Student: The target is a bacterial HigA family addiction module antidote protein: MKKQFKNTYEPNSISPPGNTLAELLEEIGMSQKDFAKRCELPEKTINEVIEAKFSISPEIALQFQRVLGTPAEFWNSREFRYREYLACKKENEMLQKEKNCKK

The starting nanobody, numbered sequentially along its chain, is: QVQLQESGGGLVQPGGSLRLSCAASGSVSSIRLMGWYRQDPGKGRELVALIFRKGFTDYAGSVKGRFTISRDNAKNTVYLEMSSLKPEDTAVYYCNARLRLGPDLFESFWGQGTQVTVSS

Here is the predicted structure of the unmutated complex.
């Protein structure tokens, strides 16, 4: 893995909900392994959610709510908007056009 | 124990702005995460914005770009700057604090709420 000096600034980008999950776990002092155990989910699933390689399903959002107290609706909404952003960005790249991917 | 007091709510016209405040007192050094929630009668509380002890912030998609959460550490106060307000932002807004009391002990505290009404 290589550290990059600087990437293009993207003021309209939307962060994945996994970033928020990672920050929350760090602040409350809970490891990904312990969190996965409490959620009754594979640790790989938690790792991939944090890395934005796995979607937060409504069922996973309920597990996050049960363990962290953060409402499932928050996770569902953030996942939807992140995936909507990705879809819009992918379409723009296919059409070689620049669009404001917001919602 | 932490006590939270919200203020700054009121009636505003669409497109207007408001600033909510949440003053924390008591064992404030244990606070790891603060946030703003909102609620219509008969519904669950919707998370609006989070601010972490280290300064990271996050927002519900419906308010991103319009709302800004911030903190004044000298006053132990968290703010929600709301702009471009819409009728759907009408709700009671609650401040929440999440404390780490031990390795497996976490606790959540709520304010009493402040009403925000966006109407012509």
């Amino acid at each position: 893995m290589k550290k990059q000096f600087k990437n293009t600034y993207e003021p309209n980008s939307i962060s994945p909900p996994g970033n928020t999950l990672a920050e929350l776990l760090e602040e409350i002092g809970m490891s990904q392994k312990d969190f996965a155990k409490r959620c009754e989910l594979p640790e790989k699933t938690i790792n991939e959610v944090i890395e934005a390689k796995f979607s937060i399903s409504p069922e996973i959002a309920l597990q996050f709510q049960r363990v962290l107290g953060t409402p499932a609706e928050f996770w569902n909404s953030r996942e939807f908007r992140y995936r909507e952003y990705l879809a819009c960005k992918k379409e723009n790249e296919m059409l070689q056009k620049e669009k404001n991917c917001k919602k | 124990q932490v006590q939270l007091q919200e203020s700054g709510g009121g009636l505003v016209q669409p497109g207007g702005s408001l600033r909510l405040s949440c003053a924390a007192s008591g064992s404030v050094s244990s606070i790891r995460l603060m946030g703003w929630y909102r609620q219509d009668p008969g519904k669950g509380r919707e998370l609006v914005a989070l601010i972490f002890r280290k300064g990271f912030t996050d927002y519900a998609g419906s308010v991103k770009g319009r709302f800004t959460i911030s903190r004044d550490n000298a006053k132990n106060t968290v703010y929600l700057e709301m702009s471009s307000l819409k009728p759907e932002d009408t709700a009671v807004y609650y401040c929440n604090a999440r404390l780490r009391l031990g390795p497996d002990l976490f606790e959540s505290f709520w304010g009493q709420g402040t009403q925000v009404t966006v109407s012509s």

Tutor: All the structures and outcomes here are a model's predictions, and none has been measured.

Student: Should I expect the binder swaps R32H and D58Q to boost binding?

Tutor: No, expect a decline. R32 in CDR1 hydrogen-bonds to the backbone of target E27. D58 in CDR2 hydrogen-bonds to target T20 and forms a salt bridge with R78. The variant has no reliable pose, and either swap could be responsible.

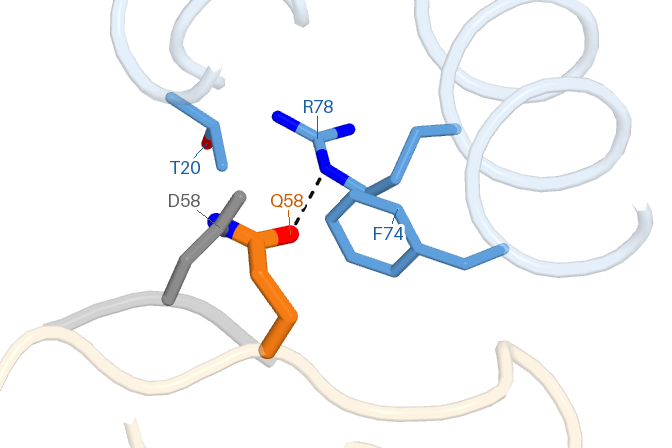
D58Q near target T20, F74 and R78, with the old side chain gray, the new one orange and target residues blue. Each close-up shows one of several predicted models, with close polar atoms joined by dashes; the description keeps to bonds found in a majority of the models.

Student: What would you expect F52W to do to binding?

Tutor: Probably weaken it. F52 in CDR2 rests against target E23, L24 and E27. Tryptophan leaves the placement uncertain, perhaps because its larger ring fits poorly.

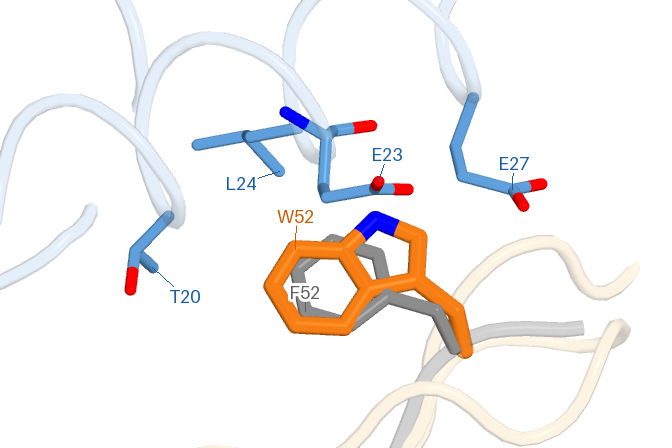
F52W laid onto the earlier pose, beside target T20, E23, L24 and E27.

Student: Is the K54R, R100I variant a stronger binder than the parent sequence?

Tutor: No, it is predicted to be weaker, with no dependable pose. K54 in CDR2 pairs with target E26, and R100 in CDR3 lies against target I28. The first swap keeps its charge, while the second trades a long, charged chain for a branched hydrocarbon.

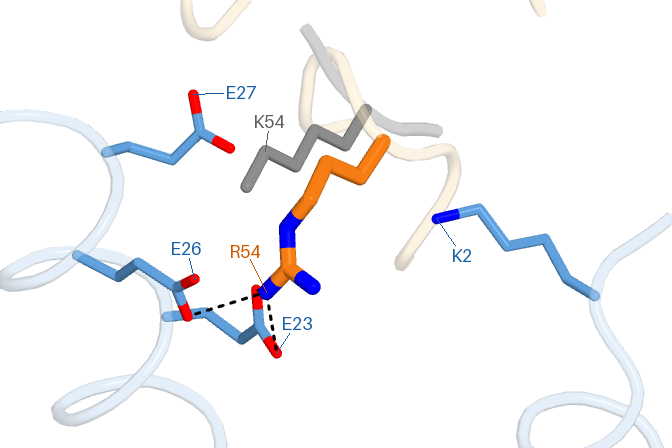
K54R with target K2, E23, E26 and E27.

Student: Would F52N with D58M strengthen the grip?

Tutor: No, the modelled grip weakens, and no clear pose emerges. The pair removes both the ring against target L24 and the charge facing target R78.

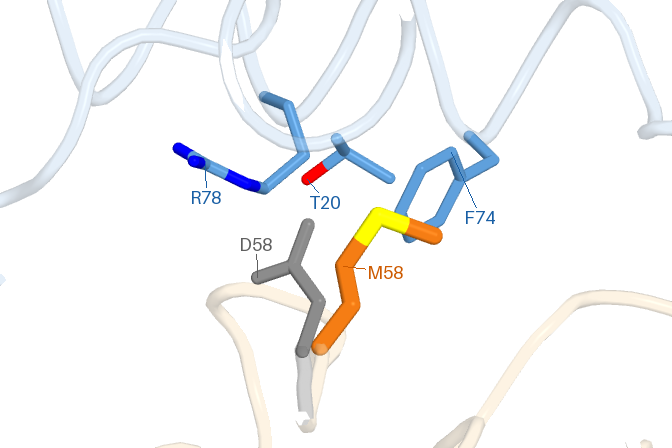
D58M laid onto the earlier pose, near target T20, F74 and R78.

Student: Should I expect a boost from L50W and F56R?

Tutor: No, expect a decline. In CDR2, L50 only grazes target T20 and F74, while F56 sits against T20 and E23. Added bulk or the lost ring might explain the unsettled pose.

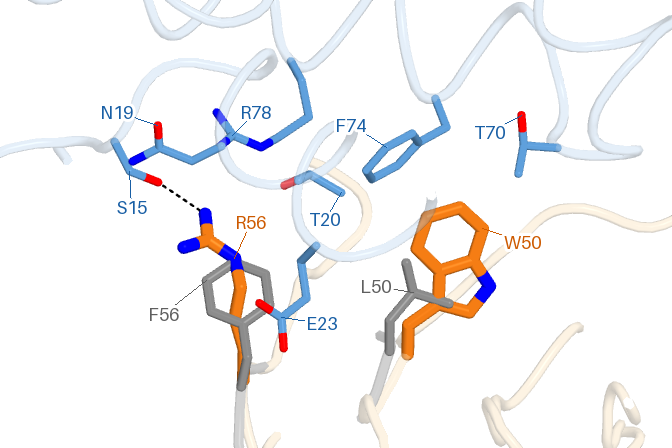
F56R and L50W among target S15, N19, T20, E23, T70, F74 and R78.

Student: What might L99A do?

Tutor: Probably weaken binding. L99 in CDR3 has no lasting target contact, so the contacts don't explain why alanine leaves the pose in doubt.

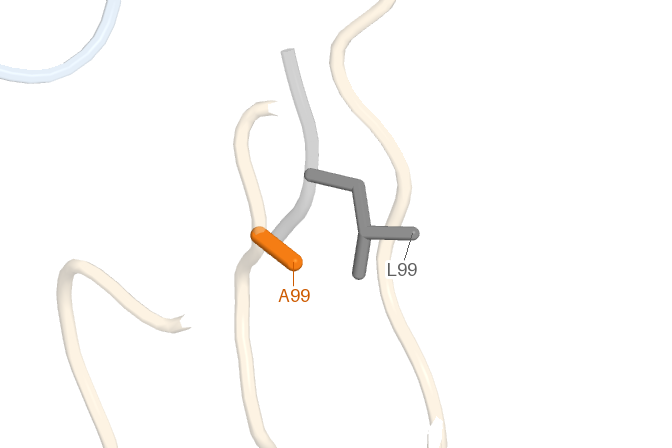
L99A, with no target residue close enough to draw.

Student: Is the L50D, F56G variant stronger?

Tutor: No, the prediction is weaker, without a trustworthy pose. It puts a charge near target F74 and removes the ring against target T20 and E23, and either could hurt.

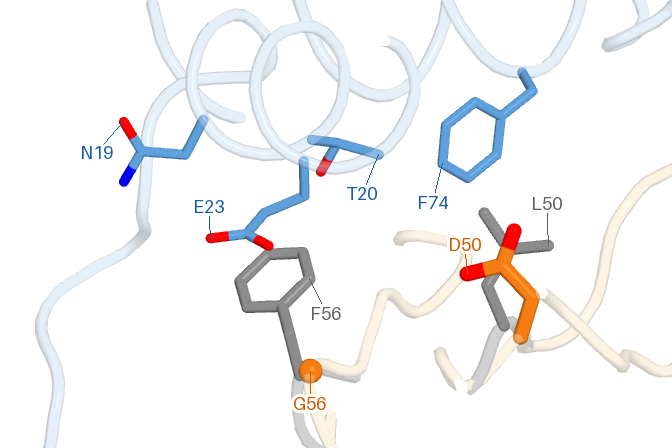
F56G and L50D laid onto the earlier pose, near target N19, T20, E23 and F74.

Student: Would R100L tighten the hold?

Tutor: No, it likely loosens it. Leucine seems a natural partner for target I28, yet the model cannot place this variant firmly. Arginine's reach or polar tip may matter.

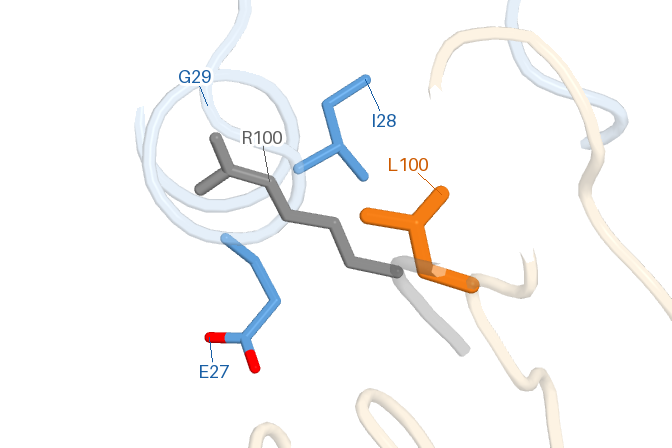
R100L beside target E27, I28 and G29.

Student: Should I expect K54Q to help?

Tutor: No, expect weaker binding and an uncertain pose. Glutamine cannot form the salt bridge to target E26, which may matter in this parent sequence.

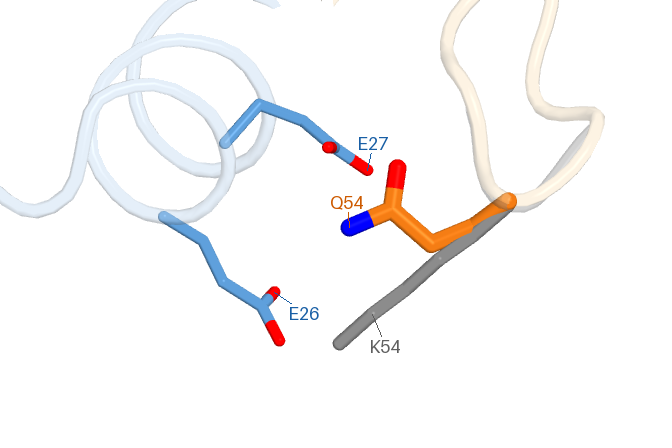
K54Q laid onto the earlier pose, near target E26 and E27.

Student: What do you expect from F52W with F56Y?

Tutor: Probably weaker binding. Both rings beside target E23 grow, and no convincing pose results. F52W already fares worse alone, so this says little about tyrosine.

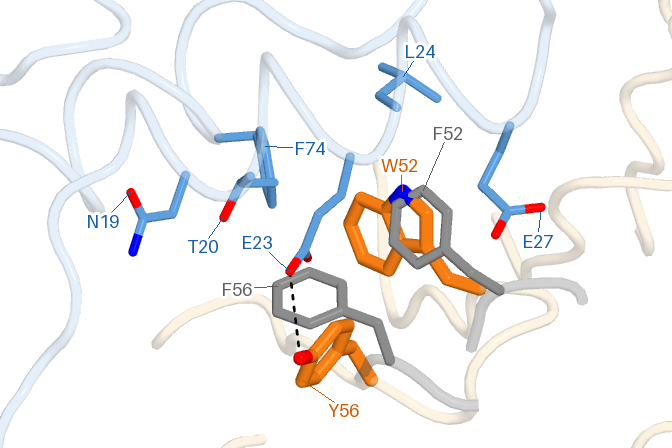
F52W and F56Y with target N19, T20, E23, L24, E27 and F74.

Student: Is the R98V, D104Y variant stronger?

Tutor: Yes, it is predicted to be much stronger, and it becomes the parent sequence. In CDR3, R98 hydrogen-bonds to the backbone of target L68, whereas V98 nestles against G69 and T70. D104 pairs with target R38 but sits near the like-charged D34. Y104 instead lies against target M30 and R38, plausibly replacing repulsion with packing.

The pose also shifts: binder L33 reaches target L24, and binder K54 loses its bridge to E26. Neither swap can take sole credit.

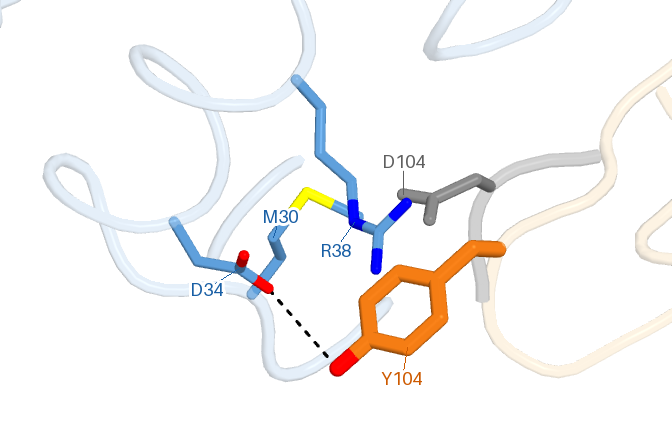
D104Y with target M30, D34 and R38, the old binder laid onto the new pose.

Student: Would F106H strengthen the grip?

Tutor: No, the predicted grip is far weaker, with no reliable pose. F106 in CDR3 covers target I28 and L68, nonpolar side chains that a more polar ring may suit less well.

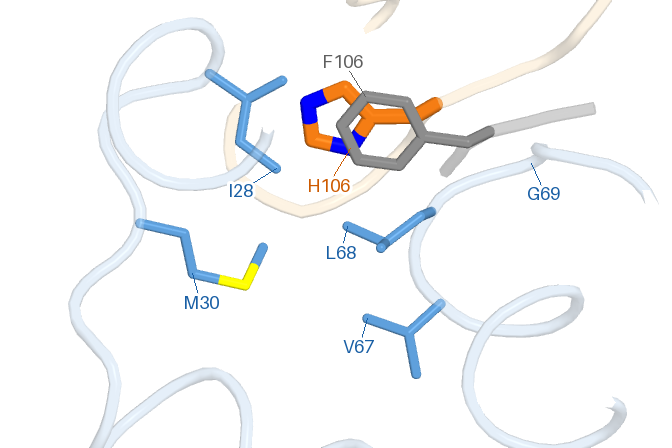
F106H near target I28, M30, V67, L68 and G69.

Student: Should I expect R53N to boost binding?

Tutor: No, expect about the same, so the parent sequence stays. R53 in CDR2 hydrogen-bonds through its backbone to target E27, which N53 hardly reaches. That contact seems dispensable here.

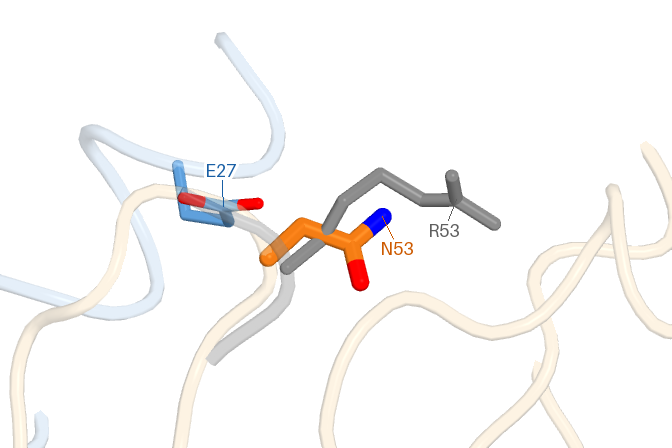
R53N beside target E27.

Student: What would L50N with D58G do?

Tutor: Probably weaken binding greatly, leaving the pose unresolved. L50 now rests on target F74, and asparagine is a more polar partner for that ring. Glycine also gives up D58's bonds to target T20 and R78.

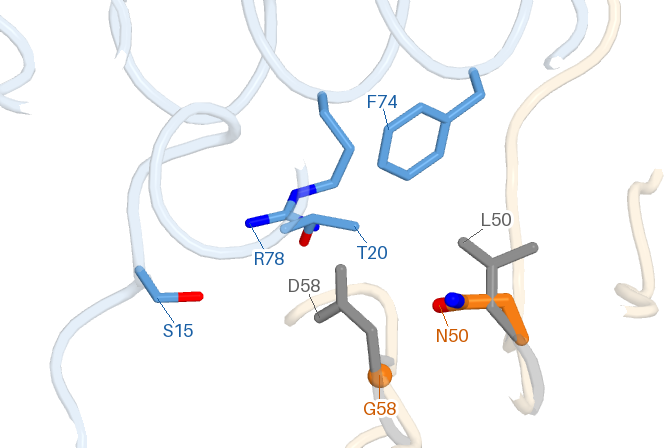
D58G and L50N laid onto the earlier pose, near target S15, T20, F74 and R78.

Student: Is the L33V, D58F variant stronger?

Tutor: Yes, it is computed to be stronger, and both swaps carry forward. In CDR1, V33 loses L33's contact with target L24. F58 trades the hydrogen bond and salt bridge for packing against target F74, S77, R78 and R81. An aromatic face can lie along arginine side chains, so this patch need not have an acidic partner. The pose shifts too, and the swaps' contributions can't be separated.

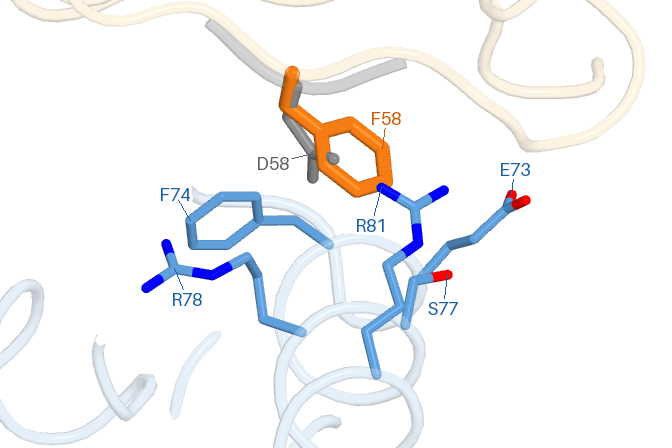
D58F with target E73, F74, S77, R78 and R81, the old binder laid onto the new pose.

Student: Would V98N improve the hold?

Tutor: No, the modelled hold weakens. Both residues touch target G69, but binder Y104 loses its hydrogen bond to target D34, and binder R32 changes its contacts. A polar amide may suit this close approach less well than valine.

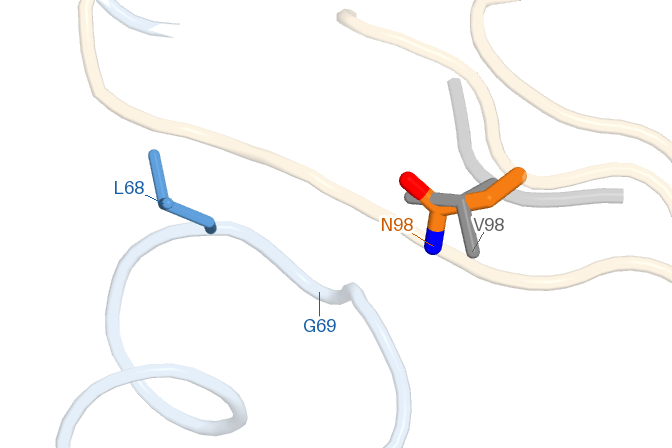
V98N beside target L68 and G69.

Student: Should I expect a boost from R32M?

Tutor: Yes, a boost is likely, and this becomes the parent sequence. R32 has a salt bridge to target E27, whereas M32 lies against both E27 and I28. Binder R53 takes up the bridge, and binder F56 gains contact with target R78. Methionine seems to add nonpolar packing while another residue serves the acid.

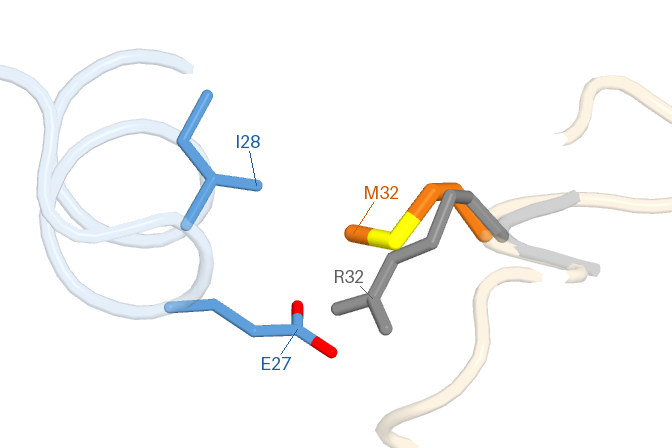
R32M with target E27 and I28.

Student: What do you expect from K54R with F106H?

Tutor: Probably no real change, so neither is kept. K54 leans on target E27, while R54 forms a salt bridge with E26. H106 leaves target I28, touches L68 and G69, and hydrogen-bonds to the backbone of R66. A few contacts elsewhere disappear. Histidine's earlier penalty thus appears to depend on context, with either R54 or the updated parent sequence offsetting it.

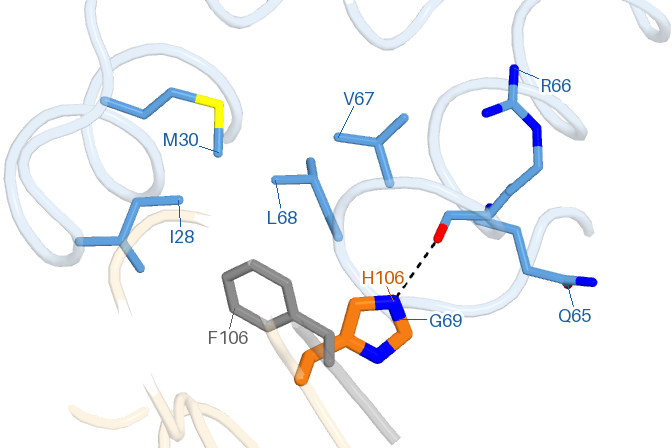
F106H among target I28, M30, Q65, R66, V67, L68 and G69.

Student: Is the F56W, F106M variant stronger?

Tutor: No, it is predicted to be weaker. M106 keeps the contacts with target I28 and L68, but W56 moves from target F74 and R78 to T20 and E23. That move or the lost ring at binder position 106 could be the cost.

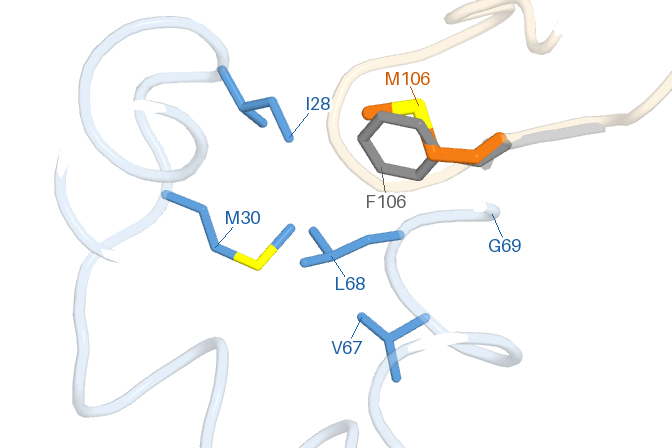
F106M near target I28, M30, V67, L68 and G69.

Student: Which design comes out best?

Tutor: The one carrying R32M, L33V, D58F, R98V and D104Y, which has a confident modelled interface and is predicted to bind far better than the start: QVQLQESGGGLVQPGGSLRLSCAASGSVSSIMVMGWYRQDPGKGRELVALIFRKGFTFYAGSVKGRFTISRDNAKNTVYLEMSSLKPEDTAVYYCNAVLRLGPYLFESFWGQGTQVTVSS

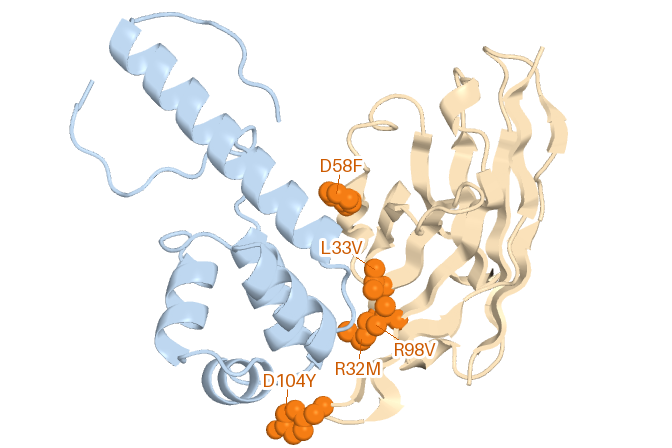
The final complex, with the target pale blue, the binder pale orange and side chains that differ from the start as orange spheres.

Student: So what does this target want from a binder?

Tutor: The predictions favor broad nonpolar and aromatic packing. Around target F74, they favor leucines at binder positions 47 and 50 and phenylalanines at 52, 56 and 58, with F58 also lying along target R78 and R81.

Target I28 is covered by binder M32, R100 and F106, and target G69 suits a small nonpolar residue such as V98. Binder Y104 packs against target M30 and R38 while hydrogen-bonding to D34. Binder R53 supplies a salt bridge to target E27, though arginine there is dispensable in an earlier parent sequence.

The predictions disfavor tryptophan at binder position 52, asparagine at 98, and shortening L99 or replacing R100 with leucine, though the 52, 99 and 100 results come only from the starting design. Polar residues at 50 and an acid facing target D34 also look unpromising, but that evidence comes from paired swaps. A salt bridge need not be preserved when its replacement packs well.